The target is a GIY-YIG domain-containing protein from Candidatus Magasanikbacteria, and the sequence used here may be just one domain of it. The binding site spans two kinds of surface: a stretch of strand with its neighboring loops, and a helical face that mixes hydrophobic and charged side chains. The binder is a 120-residue nanobody.

Target sequence: MSEKNILYILQSLSHKDKFYVGITNRENERIDEHNRGQTISTKKYRPWKVIYTEEFENKSESMKREKYLKSINGYKERLEIIEKNKTK

Starting nanobody: QVQLQESGGGLVQPGGSLRLSCTASESISSLLSVGWYRQISGKERELVARINIKDGGTDYSDSVKGRFTITRDNTKNTVYLQMNSLKRGDTAVYYCNAFDRDGDFWVFIWGQGTQVTVSS

Computed backbone of the complex, before any changes:
């Protein structure tokens, strides 16, 4: 299968308390776009490091996971993921 | 960005109590959660207690359950940590922490820390 559906979490290396959550079908290309400054919202906090990924069979599942992790109900799990994986 | 100011630290004997306060520069009602971490000398910061701002749910580390209580007062933009039955092992710098959404980002926001020393 050539298509991947990936949820990823980035940590800013210049502002180590800032984190970004996204989904993509091409992890390496998307991360490179962030670090080349091609995404206006993330440009200021470059460089970014991938600290966590999850793979999904389809886009619907990755979008549900992203929505959950961004929601009030998902806050404990996202804190646990971030705390376990963040650069100190 | 919200700023956090801790107070209430100090020197206390074993078995004693202290109440820490964390006051936010803006309304806490927009934050996701507010909590307390501590750094025991020579160790990494560790979670002590956290309160979800919307639903009031709390979470405590096992080492403080039954002794520490986190509460909030939205009218004063303040979160409190009541620390009872203090032990020498509770000696640490205590940091207030907010977890907040900033546009497309999630951010940890830290106070400056307040020293708690449990000693006879």
């Amino acid at each position: 299968m050539s298509e991947k559906n990936i949820l990823y979490i980035l940590q800013s290396l210049s502002h180590k308390d800032k984190f970004y959550v996204g989904i993509t079908n091409r992890e390496n290309e998307r991360i490179d776009e962030h670090n080349r400054g091609q995404t206006i919202s993330t440009k200021k906090y470059r460089p970014w490091k991938v600290i966590y990924t999850e793979e999904f069979e389809n886009k619907s599942e990755s979008m549900k996971r992203e929505k959950y992790l961004k929601s009030i109900n998902g806050y404990k799990e996202r804190l646990e993921i971030i705390e376990k994986n963040k650069t100190k | 960005q919200v700023q956090l100011q801790e107070s209430g630290g100090g020197l206390v004997q074993p078995g004693g109590s202290l109440r820490l306060s964390c006051t936010a520069s803006e309304s806490i009602s927009s934050l996701l959660s507010v909590g307390w971490y501590r750094q025991i000398s020579g160790k990494e910061r560790e979670l002590v207690a956290r309160i979800n701002i919307k639903d009031g749910g709390t979470d405590y580390s096992d080492s403080v359950k039954g002794r520490f209580t986190i509460t909030r007062d939205n009218t004063k933009n303040t979160v409190y940590l009541q620390m009872n039955s203090l032990k020498r092992g509770d000696t640490a710098v205590y940091y207030c922490n907010a977890f907040d959404r900033d546009g497309d980002f999630w951010v940890f926001i830290w106070g400056q820390g307040t020293q708690v020393t449990v000693s006879s």

Residues are numbered sequentially along each chain, not by an antibody scheme. Every structure and outcome here is computed, not measured. Each round mutates the running best, which is the best binder so far.

Round 1 tries p.Asp104Glu in CDR3, where the aspartate rests against the target's Tyr20. This mutation strengthens predicted binding and joins the running best. The glutamate keeps the Tyr20 contact and adds a hydrogen bond to the target's Ser41. The charge is unchanged, so the likely benefit is the reach of one extra methylene.

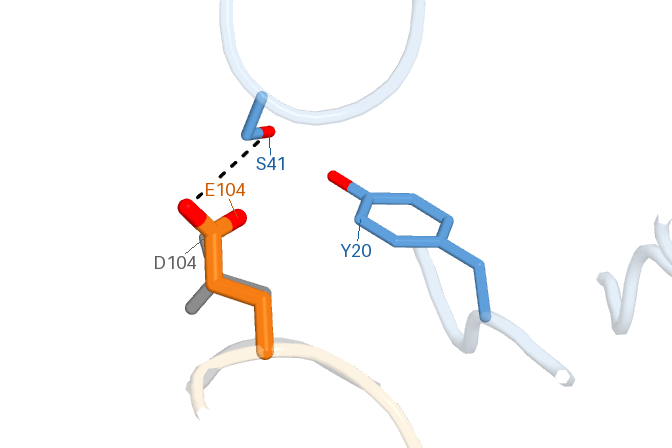
Close-up of p.Asp104Glu, with the old side chain in gray, the new one in orange, and the target's Tyr20 and Ser41 in blue. Dashes in these pictures mark polar contacts in a single prediction; only those that persist from model to model count as bonds in the text.

Round 2 makes p.Asn52Phe in CDR2, replacing an asparagine that touches the target's Tyr75. In a word, the prediction is better, and the mutation is kept. The ring lies across Tyr75, Lys76 and Leu79 on the target's helical face. Salt bridges also appear from binder Arg50 to target Glu83 and from binder Asp55 to target Lys76. The gain may come from the broader packing, the charge pairs or both.

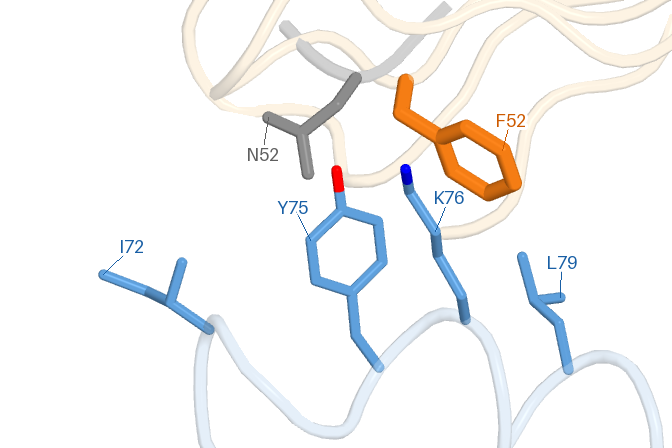
The p.Asn52Phe mutation beside the target's Ile72, Tyr75, Lys76 and Leu79.

Round 3 combines p.Phe99Tyr and p.Trp106Tyr in CDR3. Phe99 sits against the target's Leu79 and Ile82. Trp106 touches the target's Val21, Lys70 and Arg78, and its backbone hydrogen-bonds to that of target Phe19. The modeled complex suggests that the pair tightens binding greatly, and both are carried forward.

Tyr99 keeps Leu79, lets go of Ile82 and hydrogen-bonds to the target's Arg78. Tyr106 retains all of the tryptophan's partners except Lys70, while binder Glu104 slips off target Tyr20. Tyrosine plausibly suits this partly polar patch by offering both a ring and a hydroxyl, but neither mutation can be credited alone.

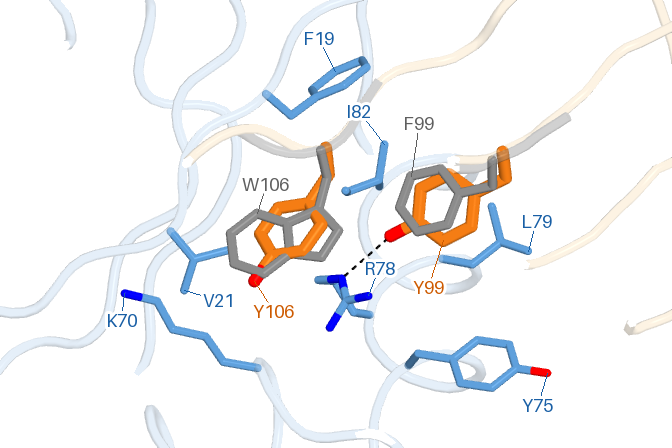
The p.Phe99Tyr and p.Trp106Tyr mutations among target residues including Phe19, Val21, Arg78 and Leu79.

Round 4 pairs p.Lys54Asp in CDR2 with p.Phe108Leu in CDR3. Lys54 touches the target's Ile72. Phe108 nestles among the target's Asp17, Phe19, Leu79, Ile82 and Lys86, with a backbone hydrogen bond to Asp17. With both mutations included, the binder is expected to track the running best closely, so neither is kept.

Asp54 holds on to Ile72 and adds packing and a hydrogen bond with the target's Tyr75. Leu108 loses Leu79 and Ile82 but keeps the rest. A smaller hydrophobic side chain may be enough here, though a gain and a loss could also be canceling out.

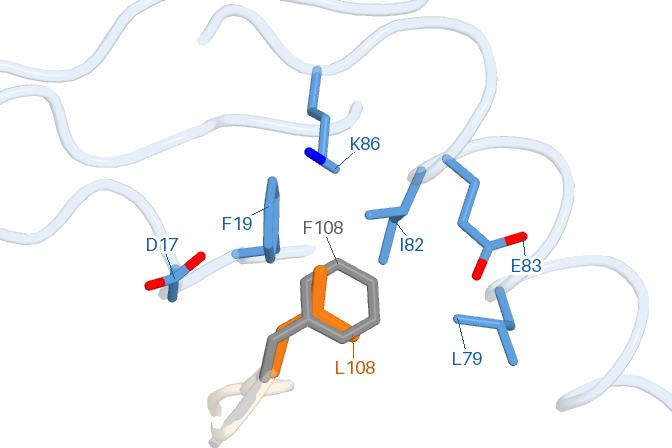
The p.Phe108Leu mutation with the target's Asp17, Phe19, Leu79, Ile82 and Lys86.

Round 5 tests p.Ile53Met, at a CDR2 residue that only grazes the target's Tyr75. The mutation leaves predicted binding as it is and is set aside. Methionine makes equally little contact, although binder Lys54 now leans on Tyr75. Position 53 probably lies too far to the edge for this swap to matter.

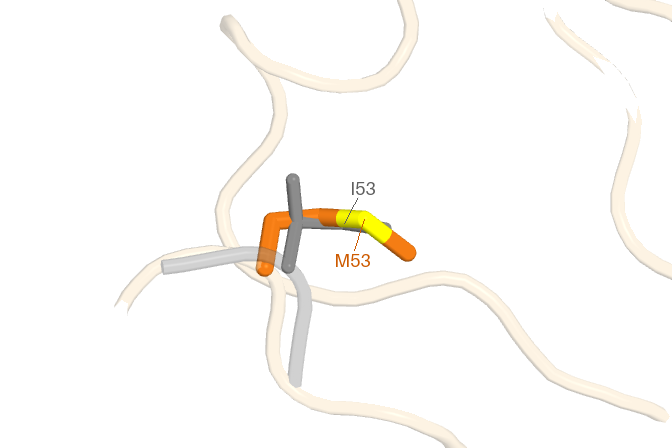
The p.Ile53Met mutation, with no target residue near enough to be drawn.

Round 6 brings p.Phe52Asp, replacing the ring that covers the target's Tyr75, Lys76 and Leu79. If I had to sum up the prediction in a word, it'd be neutral, so Phe52 stays. Aspartate gives up Leu79 but hydrogen-bonds to Tyr75 and forms a salt bridge with Lys76. Binder Leu32 and Ser33 gain contacts with Tyr75 too, while binder Arg50 loses its bridge to target Glu83. Polar contacts seem able to stand in for the ring's packing.

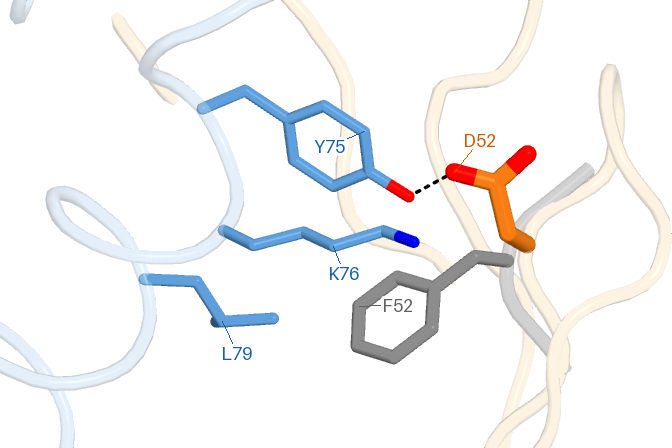
The p.Phe52Asp mutation next to the target's Tyr75, Lys76 and Leu79.

Round 7 makes p.Phe108Asn, at the ring that reaches from the target's Asp17 and Phe19 across to Leu79, Ile82 and Lys86. The modeled complex points to far looser binding, and the mutation is dropped. Asparagine keeps the backbone bond to Asp17 and hydrogen-bonds to Lys86, but all of the ring's packing is gone. Elsewhere, binder Arg50 loses its contacts and binder Tyr99 changes partners. A small polar amide is probably a poor filler for this largely hydrophobic space.

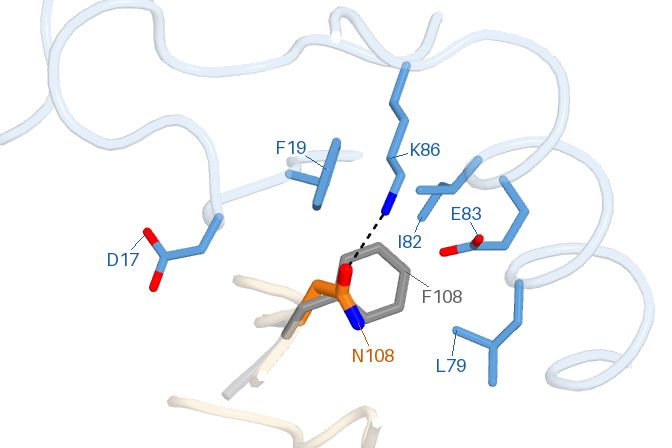
The p.Phe108Asn mutation with the target's Asp17, Phe19, Leu79, Ile82 and Lys86.

Round 8 joins p.Gly57Ser in CDR2 to p.Phe108Leu. Gly57 has no consistent contact with the target, while Phe108 spans the target's Phe19, Leu79 and Ile82. With these two included, predicted binding stays about level with the running best, and neither is adopted. Ser57 gains a hydrogen bond to the target's Lys76, and Leu108 again holds target Asp17, Phe19 and Lys86. Leucine has now been tolerated alongside two different mutations, which suggests that it preserves the packing that matters most.

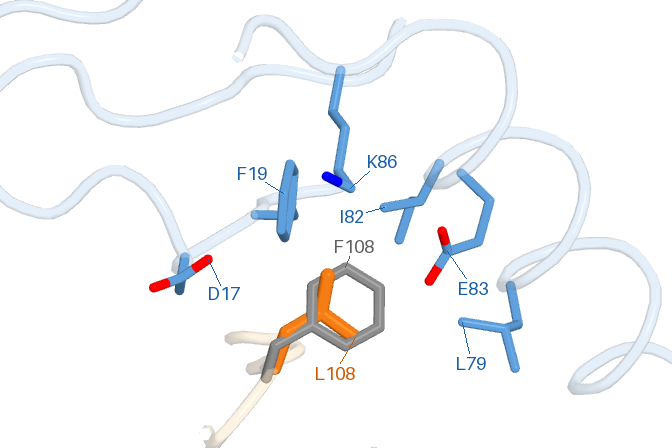
A view of p.Phe108Leu among the target's Asp17, Phe19, Leu79, Ile82 and Lys86.

Round 9 combines p.Ser33Ala in CDR1 with p.Phe108Asn. Ser33 merely brushes the target's Leu79, whereas Phe108 lies against it and against target Phe19 and Ile82. The pair sharply weakens predicted binding and is discarded. Ala33 remains marginal, and Asn108 again trades packing for a hydrogen bond to the target's Lys86. Since p.Phe108Asn caused a similar drop by itself, it is the likely cause here.

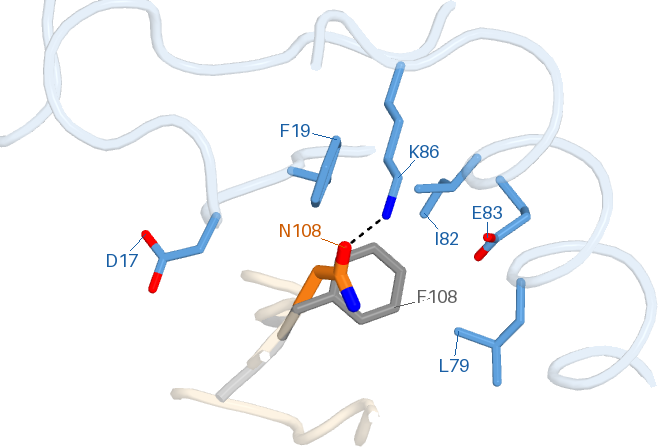
A view of p.Phe108Asn among the target's Asp17, Phe19, Leu79, Ile82 and Lys86.

Round 10 tries p.Val107Ser in CDR3, where valine leans on the target's Lys18. The one-word prediction is worse, so valine stays. Serine hydrogen-bonds to Lys18 instead of packing against it, and binder Phe105 loses its own contact with that lysine. Lysine has a long hydrocarbon stem, and covering it may be worth more than a hydrogen bond that water could also supply.

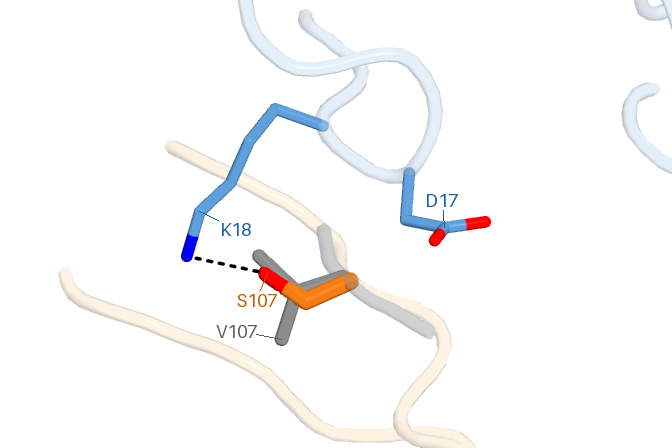
The p.Val107Ser mutation beside the target's Asp17 and Lys18.

Round 11 makes p.Tyr106Asn. The tyrosine rests on the target's Val21 and Arg78 and pairs its backbone with target Phe19. The modeled complex suggests looser binding than the running best, which stands. Asparagine keeps the backbone bond and the Arg78 contact, even adding a hydrogen bond to the arginine, but it no longer reaches Val21. That lost packing probably outweighs the polar gain.

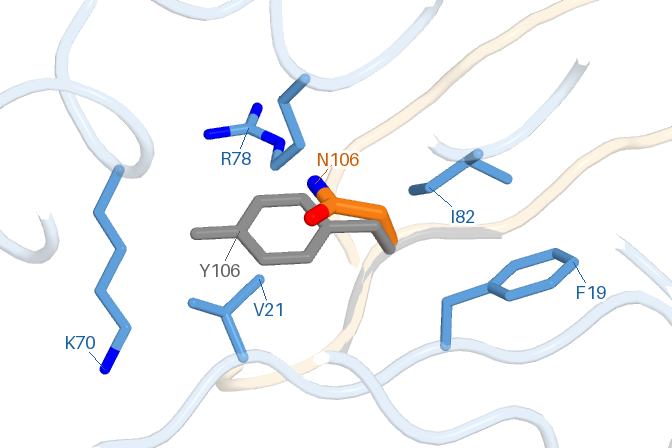
The p.Tyr106Asn mutation with the target's Phe19, Val21 and Arg78.

Round 12 tests p.Tyr106Lys, replacing the same ring over the target's Val21 and Arg78. As long as this mutation is included, the binder is expected to underperform the running best, so it is left out. Lysine keeps the backbone bond but misses Val21, and it brings a positive charge up against Arg78. Binder Tyr99 also loses its hydrogen bond to that arginine. Repulsion may contribute, though uncharged asparagine fares similarly.

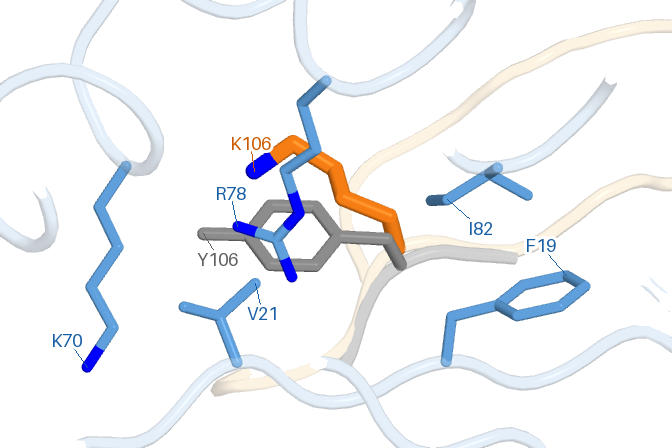
The p.Tyr106Lys mutation with the target's Phe19, Val21, Lys70 and Arg78.

Round 13 pairs p.Leu32Ala in CDR1 with p.Tyr106Ser. Leu32 touches the target's Tyr75, and Tyr106 covers the target's Val21 and Arg78. Together the mutations weaken predicted binding, and neither is kept. Ala32 still touches Tyr75, but Ser106 retains only its backbone bond. Binder Tyr99, Asp102 and Glu104 also lose their polar links to the target. The missing ring is a plausible cause, although this round cannot separate the two changes.

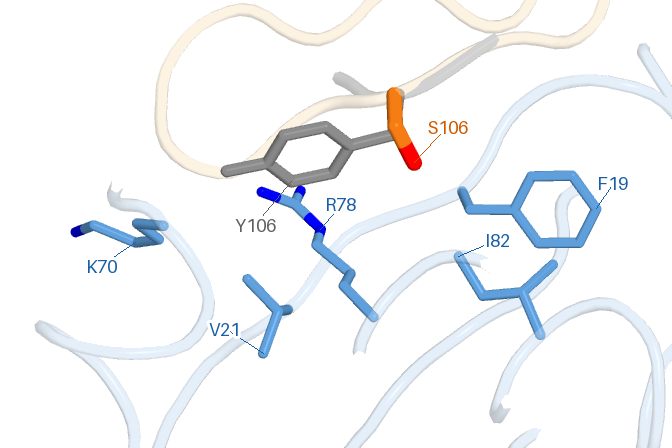
The p.Tyr106Ser mutation near the target's Phe19, Val21 and Arg78.

Round 14 introduces p.Tyr106Leu, again where tyrosine meets the target's Val21 and Arg78. Summed up briefly, the prediction is far worse, and tyrosine remains. Leucine keeps the backbone bond and the Arg78 contact but loses Val21, and binder Arg101 ends up near the like-charged Arg78. Hydrophobicity alone seems insufficient, and the reach of an aromatic ring may be what counts. The contacts don't fully explain why leucine fares worse than the polar replacements.

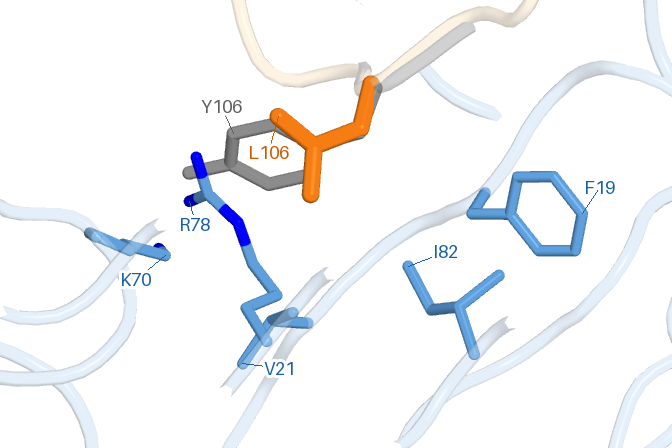
The p.Tyr106Leu mutation near the target's Phe19, Val21, Arg78 and Ile82.

Round 15 combines p.Arg50Glu and p.Asp55Tyr in CDR2. Arg50 touches the target's Leu79 and forms a salt bridge with its Glu83, while Asp55 pairs with the target's Lys76. Modeling suggests much looser binding, and both are rejected. The binder cannot be placed reliably on the target, so there are no new contacts to interpret. Losing both salt bridges and setting a negative charge near Glu83 is a reasonable explanation, but each mutation's share is unknown.

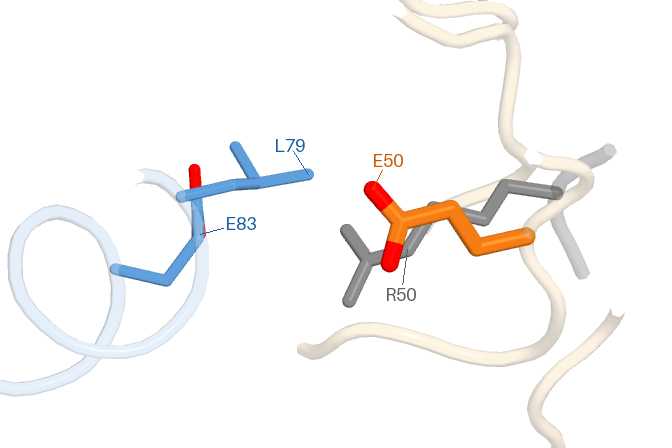
The p.Arg50Glu mutation with the target's Leu79 and Glu83.

Round 16 makes p.Tyr99Trp, where tyrosine hydrogen-bonds to the target's Arg78 and rests on its Leu79. With tryptophan included, the binder is predicted to fall far behind the running best, so Tyr99 stays. The larger ring touches the target's Phe19, Leu79 and Ile82 but makes no bond to Arg78. That loss, or crowding from the added bulk, may cancel any benefit of the wider contact and more.

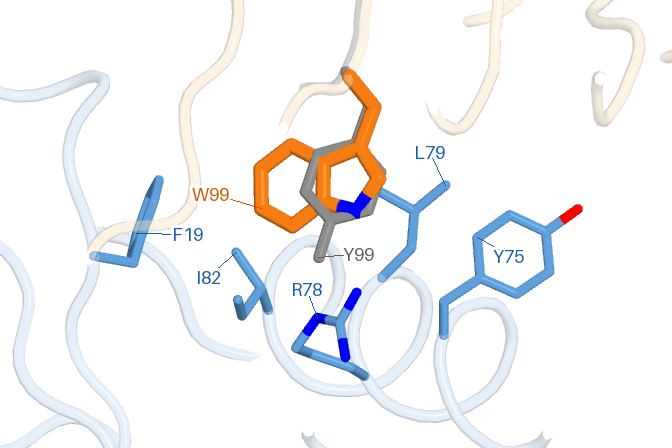
The p.Tyr99Trp mutation among the target's Phe19, Arg78, Leu79 and Ile82.

Round 17 tries p.Phe52Ser, at the ring lying over the target's Tyr75, Lys76 and Leu79. The mutation leaves predicted binding about as it is and is not adopted. Serine touches only Tyr75, and the salt bridges from binder Arg50 and Asp55 disappear. Meanwhile, binder Ser33 gains a hydrogen bond and packing with Tyr75, and binder Tyr37 settles against target Glu83. These neighbors may be compensating, which would make position 52 fairly forgiving.

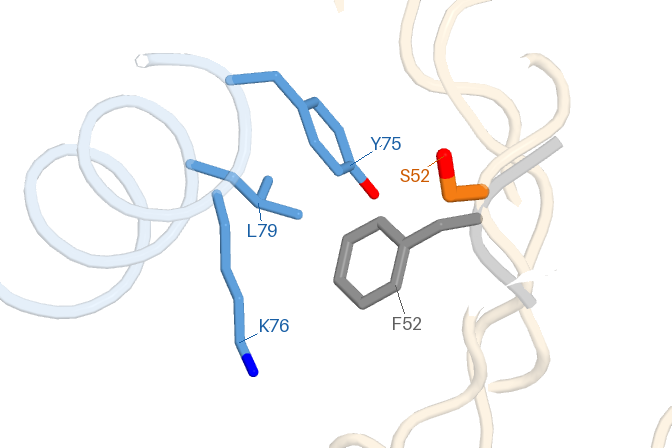
The p.Phe52Ser mutation beside the target's Tyr75, Lys76 and Leu79.

The best design overall is the one from round 3, carrying p.Asn52Phe, p.Phe99Tyr, p.Asp104Glu and p.Trp106Tyr. It is predicted to bind far better than the starting nanobody, and its interface is modeled with confidence.

Final nanobody: QVQLQESGGGLVQPGGSLRLSCTASESISSLLSVGWYRQISGKERELVARIFIKDGGTDYSDSVKGRFTITRDNTKNTVYLQMNSLKRGDTAVYYCNAYDRDGEFYVFIWGQGTQVTVSS

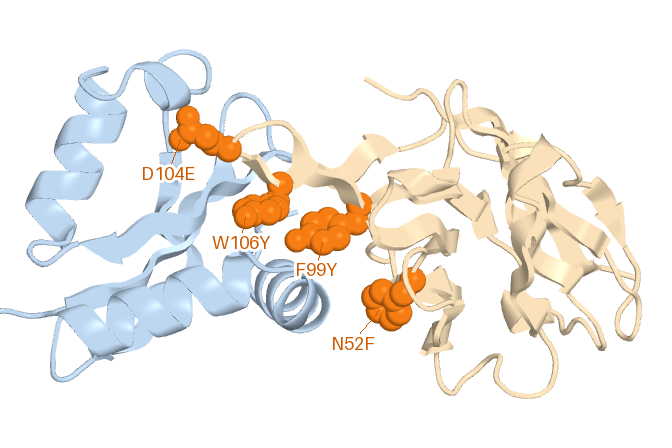
The whole final complex, with the target in pale blue, the binder in pale orange and the side chains that differ from the start as orange spheres.

So what does this target want from a binder? The predictions favor a CDR3 that bonds backbone to backbone with the target's Asp17 and Phe19 and backs that up with well-fitted side chains. On the binder, that means tyrosine at 106 to reach target Val21, valine at 107 against target Lys18, and a hydrophobic residue at 108, where phenylalanine works and leucine appears tolerable. They also favor Tyr99 bonding to target Arg78 and the longer Glu104 reaching target Ser41. Binder Phe105 sits among the target's Tyr20, Tyr45 and Trp48, though no round tests it.

Along the helical face, the predictions favor keeping binder Arg50 and Asp55 opposite the target's Glu83 and Lys76, with the caveat that the two are only changed together. Binder position 52 allows more freedom: phenylalanine improves on asparagine, yet aspartate and serine roughly match it in the later design. The changes to avoid are tryptophan at 99, a nonaromatic residue at 106, and small polar residues at 107 or 108, where a new hydrogen bond does not make up for lost packing in these models.